# Substitutions in a minibinder against a cupin type-2 domain-containing protein

Target, a cupin type-2 domain-containing protein: MHLQAGNLFTTDSQRDADEQIDLLVTGQRLNVERIVSMGHTSPDGFWYDDSRAEWVVLLSGAAVLEFEEGPTRHEMHPGDYVLIEPHCRHRVAWTHEETQSVWLAIYYER

Starting minibinder: QDWDRVYDRIARDPEAYEAFAEESGISEEFVRQLRILAAAGRKGLMRRFVRRDPPAMRAFARRLQ

Folding the sequences together gives this model.
């Protein structure tokens, strides 16, 4: 098959203990993931620290990211994106508890 | 290999993984963060976290065989 197609807003309506994470593209130097959150946050003390850069956009919902250095809290609304540099420690401080937040994340080597 | 079984065992016995990581020279920070996720019951997040460090996850999987 030459075409792979889908819709980022087609989600499982059931509320789970964990986020829905779908690996959409796997390349040698690049991954693309769709994440669906509803009230999920990073546990206390947990920080993401990735050797790849991450470009991530919020497509629906609402969230707050927290960065260990620099501006510590960053509000996310639909259409907002951030580029997170390698080893820039961050976490998800909050996601909307009553609506789904849909994210598209791209991880790539610099 | 069966990564779900690895994740389940990490979630059930995080202290055993600390001992293993110490013996194997795996980063204390990696172990500490994996332990936090295990204590929170966040298996999905554990899977996402360890996909970003495949050598460390392969070491855990080999230990569990």
């Amino acid at each position: 098959m030459h075409l792979q197609a889908g819709n980022l807003f087609t989600t499982d309506s059931q509320r789970d203990a964990d986020e829905q994470i779908d690996l959409l593209v796997t390349g040698q130097r690049l991954n693309v993931e769709r994440i669906v959150s509803m009230g999920h946050t990073s546990p206390d003390g947990f920080w993401y620290d990735d050797s790849r850069a991450e470009w991530v956009v919020l497509l629906s919902g609402a969230a707050v990211l927290e960065f260990e250095e620099g501006p510590t809290r960053h509000e996310m609304h639909p259409g907002d994106y951030v580029l997170i540099e390698p080893h820039c420690r961050h976490r998800v401080a909050w996601t909307h508890e009553e609506t789904q937040s849909v994210w598209l994340a791209i991880y790539y080597e610099r | 290999q069966d990564w779900d079984r690895v994740y389940d065992r990490i979630a059930r016995d995080p202290e055993a993984y600390e001992a293993f990581a110490e013996e194997s020279g795996i980063s204390e920070e990696f172990v500490r963060q994996l332990r936090i996720l295990a204590a929170a019951g966040r298996k999905g997040l554990m899977r996402r976290f360890v996909r970003r460090d495949p050598p460390a996850m392969r070491a855990f999987a080999r230990r569990l065989q």

All structures and outcomes were computed rather than measured, with the effect of each substitution inferred from a prediction of the interface.

## Helix 3 and the target's aromatic loop

Round 1 introduced E29Y in binder helix 3, and predicted binding was essentially unchanged. Glu29 had formed a salt bridge with target Arg89. The tyrosine instead lay against target Asp49 and Arg89 and hydrogen-bonded to the backbone of Trp47, apparently an even trade. The starting sequence remained the working design.

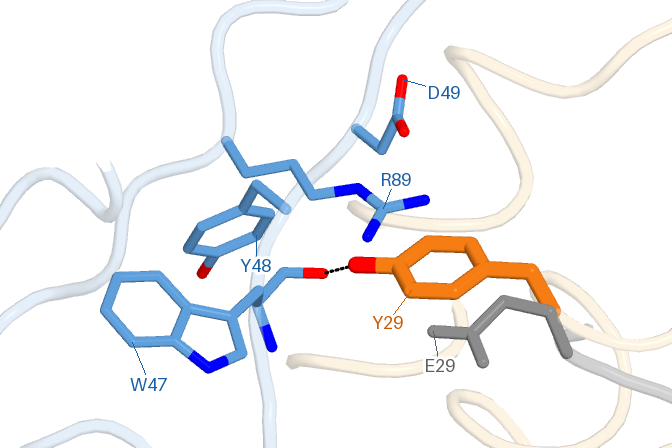
E29Y beside target Trp47, Tyr48, Asp49 and Arg89, with the old side chain in gray, the new one in orange and target residues in blue. Each close-up shows one of several predicted models, with close polar atoms joined by dashes; some don't hold up in repeat predictions, and the text doesn't count them.

Round 2 combined E29Y with Q33M, and predicted binding improved. Met33 kept the glutamine's contacts with target Phe46 and Trp47 but gave up its hydrogen bond to the Trp47 backbone. Since E29Y alone had been neutral, the gain pointed to Q33M, at least alongside Tyr29. A flexible, nonpolar side chain probably suited these aromatic residues better than an amide. Both substitutions entered the working design.

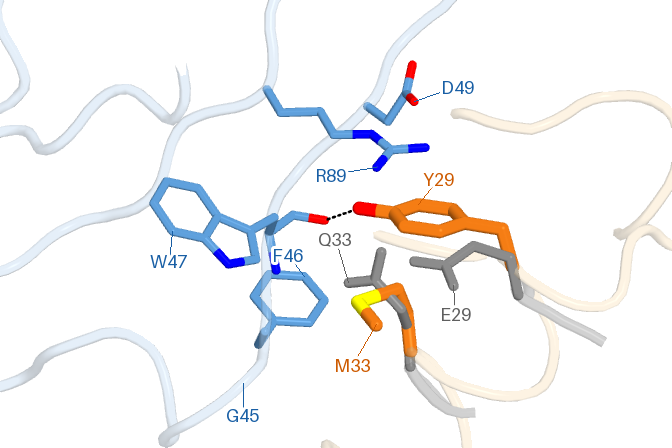
Q33M and E29Y with target Gly45, Phe46, Trp47, Asp49 and Arg89.

In round 3, Y29R and the helix 4 substitution R52M left predicted affinity about the same. Arg29 exchanged the hydrogen bond to target Trp47 for a salt bridge with Asp49, but sat near the target's positive Arg89. Met52 still touched target Tyr48 and Asp50, without the arginine's salt bridges to Asp50 and Glu54. Gains and losses may have cancelled, and neither substitution was kept.

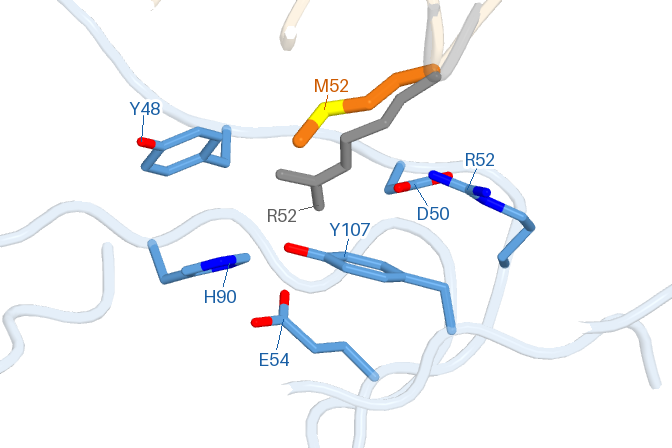
Binder substitution R52M among target Tyr48, Asp50, Glu54, His90 and Tyr107.

Round 4 tried Y29F with M33F, and predicted binding was greatly reduced. The binder could not be placed reliably, so its new contacts were unknown. Phe29 lacked the hydroxyl that had presumably bonded to target Trp47, and a rigid ring at position 33 may have fitted poorly where methionine had lain against target Phe46 and Trp47. The pair was discarded.

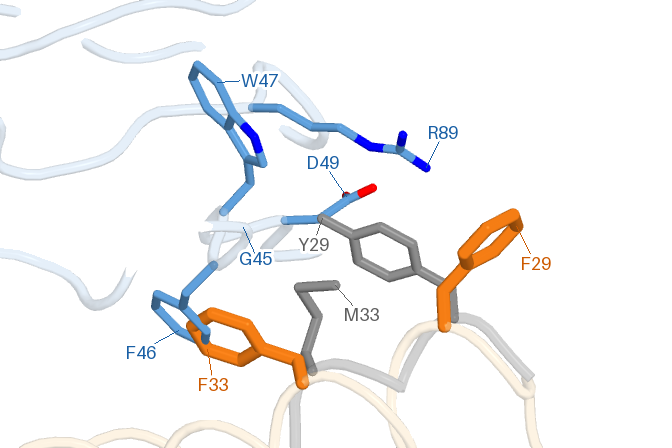
Y29F and M33F laid onto the earlier design's pose, near target Phe46, Trp47, Asp49 and Arg89.

## Helices 3 and 4 and the loop between them

Round 5 made K43R at the start of helix 4, with no appreciable change in predicted binding. Both lysine and arginine hydrogen-bonded to target Asp18 through their backbone, which probably explained why the swap mattered so little. Lys43 stayed.

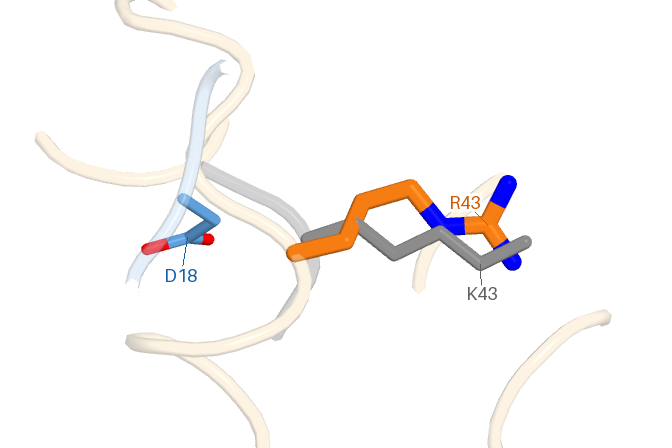
K43R next to target Asp18.

With M33W and L45V in round 6, the modelled interface deteriorated sharply, and both were dropped. No dependable binding geometry emerged. Tryptophan may have been too bulky beside target Phe46 and Trp47. Valine, shorter than leucine and less suited to a helix, may have lost the contact from helix 4 to target Tyr48.

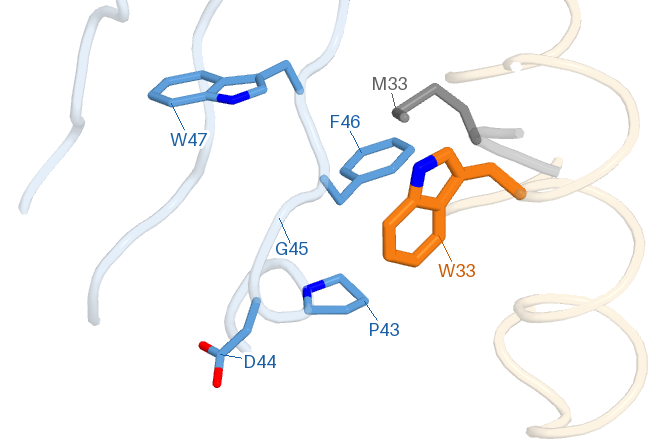
M33W beside the target loop from Pro43 to Trp47.

Round 7 tested L37F alone in helix 3, and predicted affinity was much lower. Leu37 had rested on target Pro43 and Phe46, whereas the variant had no well-defined position on the target. Because phenylalanine is also hydrophobic, the loss suggested a tight limit on size or shape at this site. Leucine was retained.

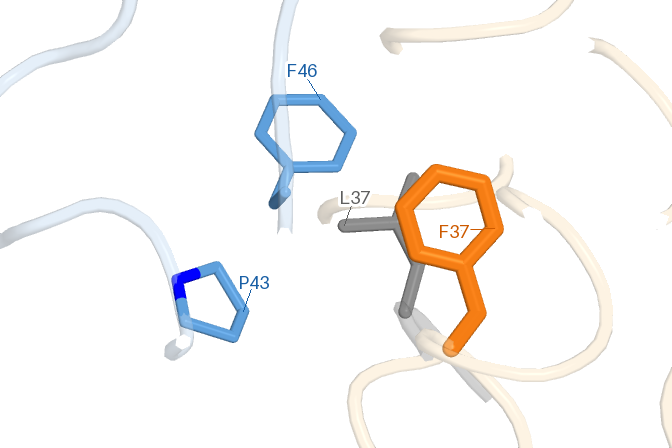
L37F with target Pro43 and Phe46.

Round 8 paired Y29V with R42V, which together were predicted to destabilize the complex severely. From the binder's connecting loop, Arg42 had made a salt bridge to target Asp18 and a hydrogen bond to the Thr41 backbone. A valine side chain could supply neither, nor could it replace the bond from Tyr29 to target Trp47. The variant's placement was uncertain, and it was set aside.

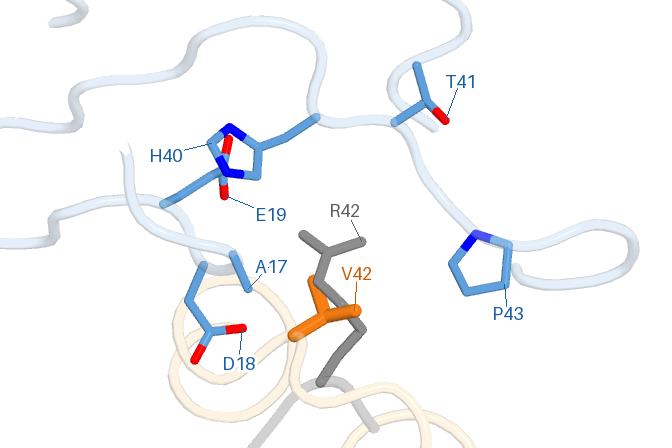
R42V near target Asp18, Glu19, His40, Thr41 and Pro43.

R42D and L45P followed in round 9 and reduced predicted binding. The model settled on no reliable arrangement, leaving the causes open. Aspartate would bring a negative charge toward target Asp18, the arginine's former partner. Proline, replacing a leucine that had touched target Tyr48, could have distorted the start of helix 4. Neither was adopted.

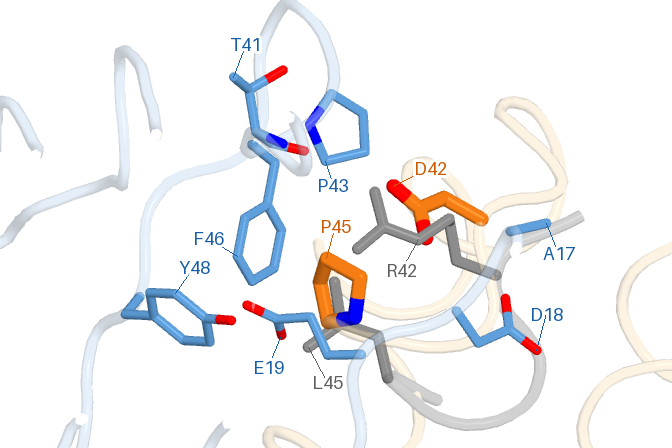
R42D and L45P with target Asp18, Glu19, Thr41, Pro43, Phe46 and Tyr48.

In round 10, R42N with R52Y gave lower predicted affinity and was rejected. The bound orientation was unclear, but two positive charges facing acidic patches were gone: binder Arg42 had paired with target Asp18, and binder Arg52 with target Asp50 and Glu54. Asparagine and tyrosine can form hydrogen bonds but could not replace those salt bridges.

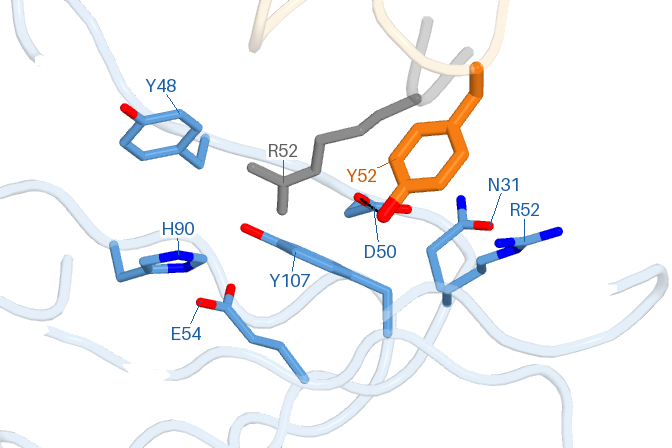
Binder substitution R52Y among target Asn31, Tyr48, Asp50, Glu54, His90 and Tyr107.

Round 11 brought L37P and R52K, and predicted binding fell steeply. There was no trustworthy complex to inspect. Proline probably disturbed helix 3 where leucine had met target Pro43 and Phe46. Lysine preserved the charge facing target Asp50 and Glu54, although its shorter reach could also have contributed. The working design stood.

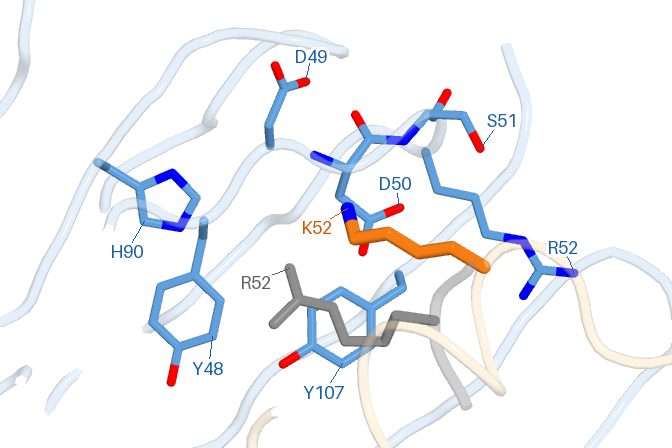
R52K superimposed on the earlier design's pose, near target Tyr48, Asp49, Asp50, His90 and Tyr107.

Y29D and L37W, in round 12, were predicted to destabilize the complex greatly and were not kept. How this variant would sit was unresolved. Tryptophan put a still larger ring where phenylalanine had been poorly tolerated, beside target Pro43 and Phe46. Asp29 would also replace the tyrosine's packing with a negative charge near target Asp49.

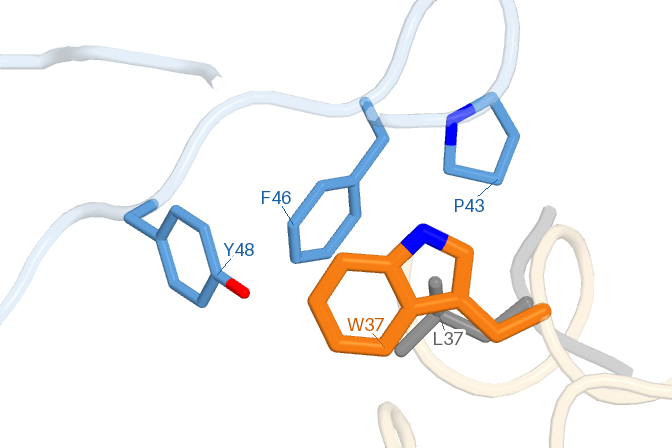
L37W laid onto the earlier design's pose, with target Pro43, Phe46 and Tyr48.

## Helix 4 and its neighbours

Round 13 introduced G44R near the start of helix 4 and D53H in the loop after it, and the modelled interface improved. Gly44 had offered only a backbone hydrogen bond to target Asp18. Arginine kept it, packed against Asp18, and added a salt bridge to target Asp16 and a hydrogen bond to the Glu19 backbone. His53 only grazed target Asp49, but removing a negative charge near that residue may also have helped. Elsewhere, binder Ile36 regained contact with target Pro43, while binder Leu45 loosened from target Tyr48. Both substitutions were carried forward, their separate contributions unknown.

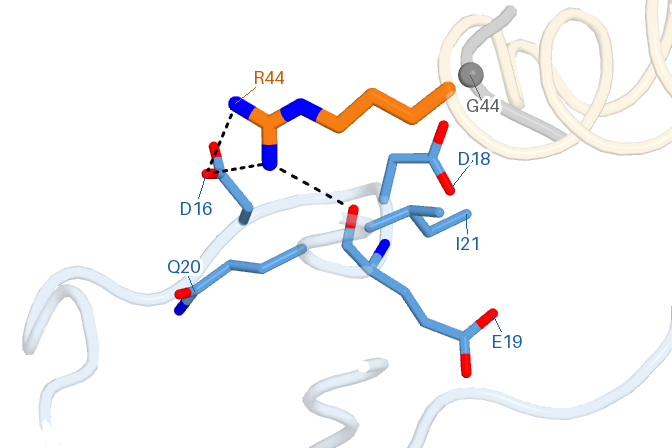
G44R with target Asp16, Asp18, Glu19, Gln20 and Ile21.

Round 14 made R51E and R52A at the other end of helix 4, and predicted affinity was lower. Binder Arg51 had touched target Leu23 and paired with Glu33, whereas the new glutamate made no lasting contact. Ala52 still touched target Asp50 but lost the salt bridges to Asp50 and Glu54 and the packing on Tyr48 and Tyr107. A more negative helix probably suited this acidic surface less well, and both arginines stayed.

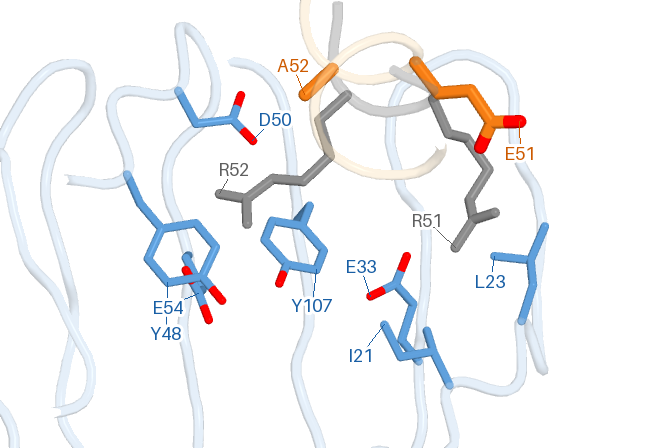
R52A and R51E facing target Leu23, Glu33, Tyr48, Asp50, Glu54 and Tyr107.

In round 15, I36W and R52Y strongly reduced predicted binding and were discarded. The prediction gave no convincing placement. On helix 3, Ile36 had fitted against target Pro43, Gly45 and Phe46, where tryptophan may have lacked room. Tyr52 again removed the charge that had paired with target Asp50 and Glu54, so either change could have been responsible.

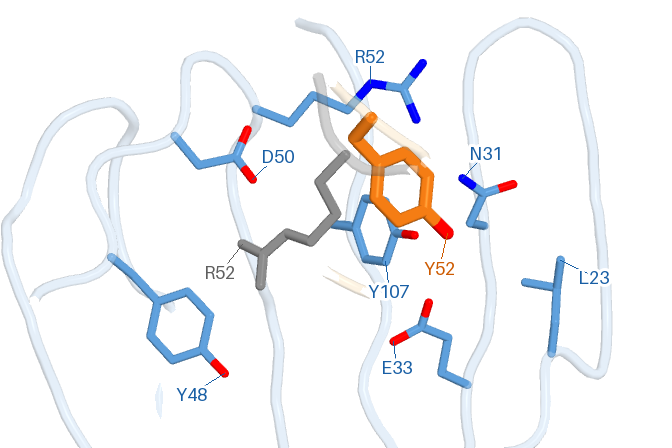
Binder substitution R52Y overlaid on the earlier design's pose, near target Leu23, Glu33, Tyr48, Asp50 and Tyr107.

Round 16 tried L45M and V50A, both in helix 4, and predicted affinity was higher. By then Leu45 only brushed the target. Met45 packed against target Pro43, Phe46 and Tyr48, and its backbone hydrogen-bonded to Asp18. Position 50 made no persistent contact as either valine or alanine. Methionine's longer, flexible chain offered a plausible explanation, though an indirect effect of Ala50 could not be excluded. Both joined the working design.

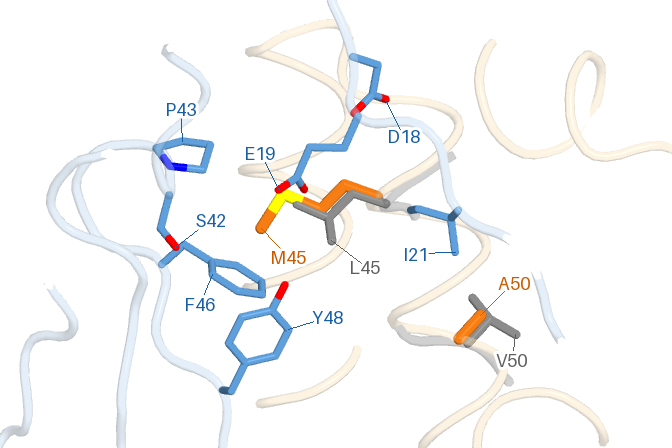
L45M and V50A with target Asp18, Glu19, Ile21, Ser42, Pro43, Phe46 and Tyr48.

## The supporting scaffold and the start of helix 4

Round 17 placed G25P in helix 3 and F60L in helix 5, and the pair was predicted to stabilize the complex. Neither position steadily touched the target before or after. The contacts did not explain the gain, since the only addition brought binder Arg32 near the like charge of target Arg89. A subtle change in the binder's own fold was possible. Both substitutions were kept.

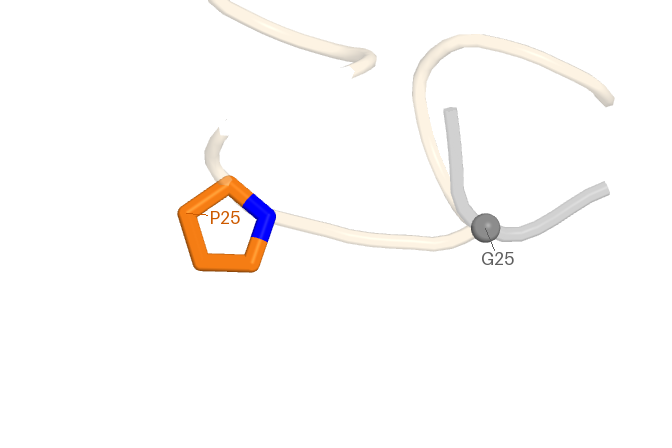
G25P with the old binder laid onto the new pose and no target residue close enough to draw.

With R44A and M45P in round 18, the modelled interface deteriorated drastically, and the pair was rejected. The binder's location became uncertain. Alanine could not maintain the salt bridge to target Asp16. Proline lacks both the backbone NH that had presumably bonded to target Asp18 and methionine's reach toward target Ser42, Pro43, Phe46 and Tyr48.

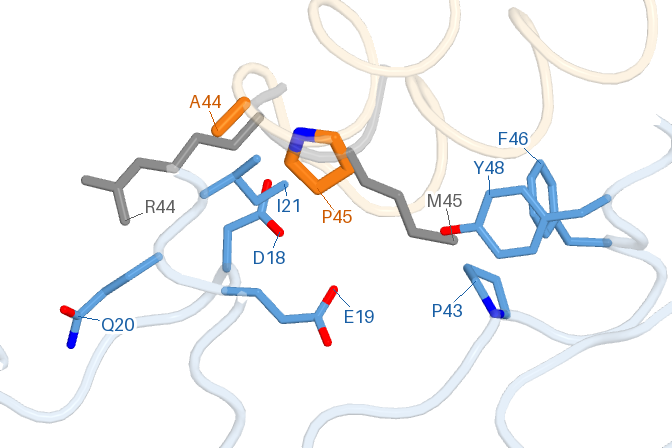
M45P and R44A laid onto the earlier design's pose, near target Asp18, Glu19, Ile21, Pro43, Phe46 and Tyr48.

Round 19 tested Y17T in helix 2, and predicted binding improved. Neither tyrosine nor threonine made sustained contact with the target, so the effect was presumably indirect. Binder Arg42 gained packing against target His40, as did binder Arg52 against target Tyr48, but how position 17 influenced them was unclear. Thr17 was retained.

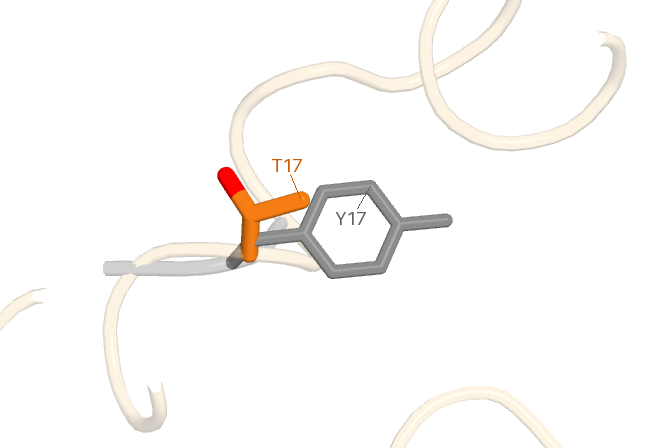
Y17T, with no target residue near enough to be shown.

## The interface as a whole

The best design overall carried Y17T, G25P, E29Y, Q33M, G44R, L45M, V50A, D53H and F60L. Its interface was modelled with confidence, and its predicted binding was far better than that of the starting design.

Final sequence: QDWDRVYDRIARDPEATEAFAEESPISEYFVRMLRILAAAGRKRMMRRFARRHPPAMRALARRLQ

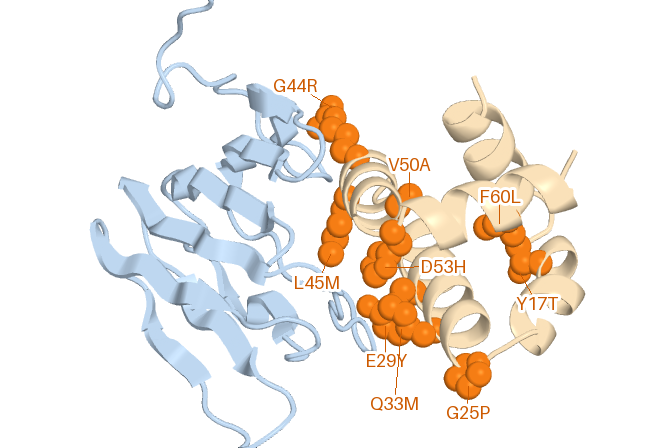
The whole final complex, with the target in pale blue, the binder in pale orange and side chains that differ from the start as orange spheres.

The predictions favored a nonpolar centre built from moderately sized side chains. Binder Met33, Ile36, Leu37, Ala40 and Met45, joined by the original Phe49, covered target Pro43, Phe46, Trp47 and Tyr48. At the edge, binder Tyr29 hydrogen-bonded to the target backbone, although it brought no predicted gain alone.

Around that centre, they favored long, positive side chains facing the target's acids: binder Arg42 and Arg44 toward target Asp16, Asp18 and Glu19, binder Arg48 and Arg51 toward target Glu33, and binder Arg52 toward target Asp50 and Glu54. The last charge was dispensable in one setting, with Met52 alongside Arg29. The backbone of binder residues 43 to 45 also held target Asp18, and substitutions away from the interface improved predicted binding further.

The predictions disfavored new aromatic rings at binder positions 33, 36 and 37, proline at 37 or 45, replacement of Arg42, and the joint loss of Arg51 and Arg52. Of these, only L37F was tested alone, so the other cautions rested on paired substitutions.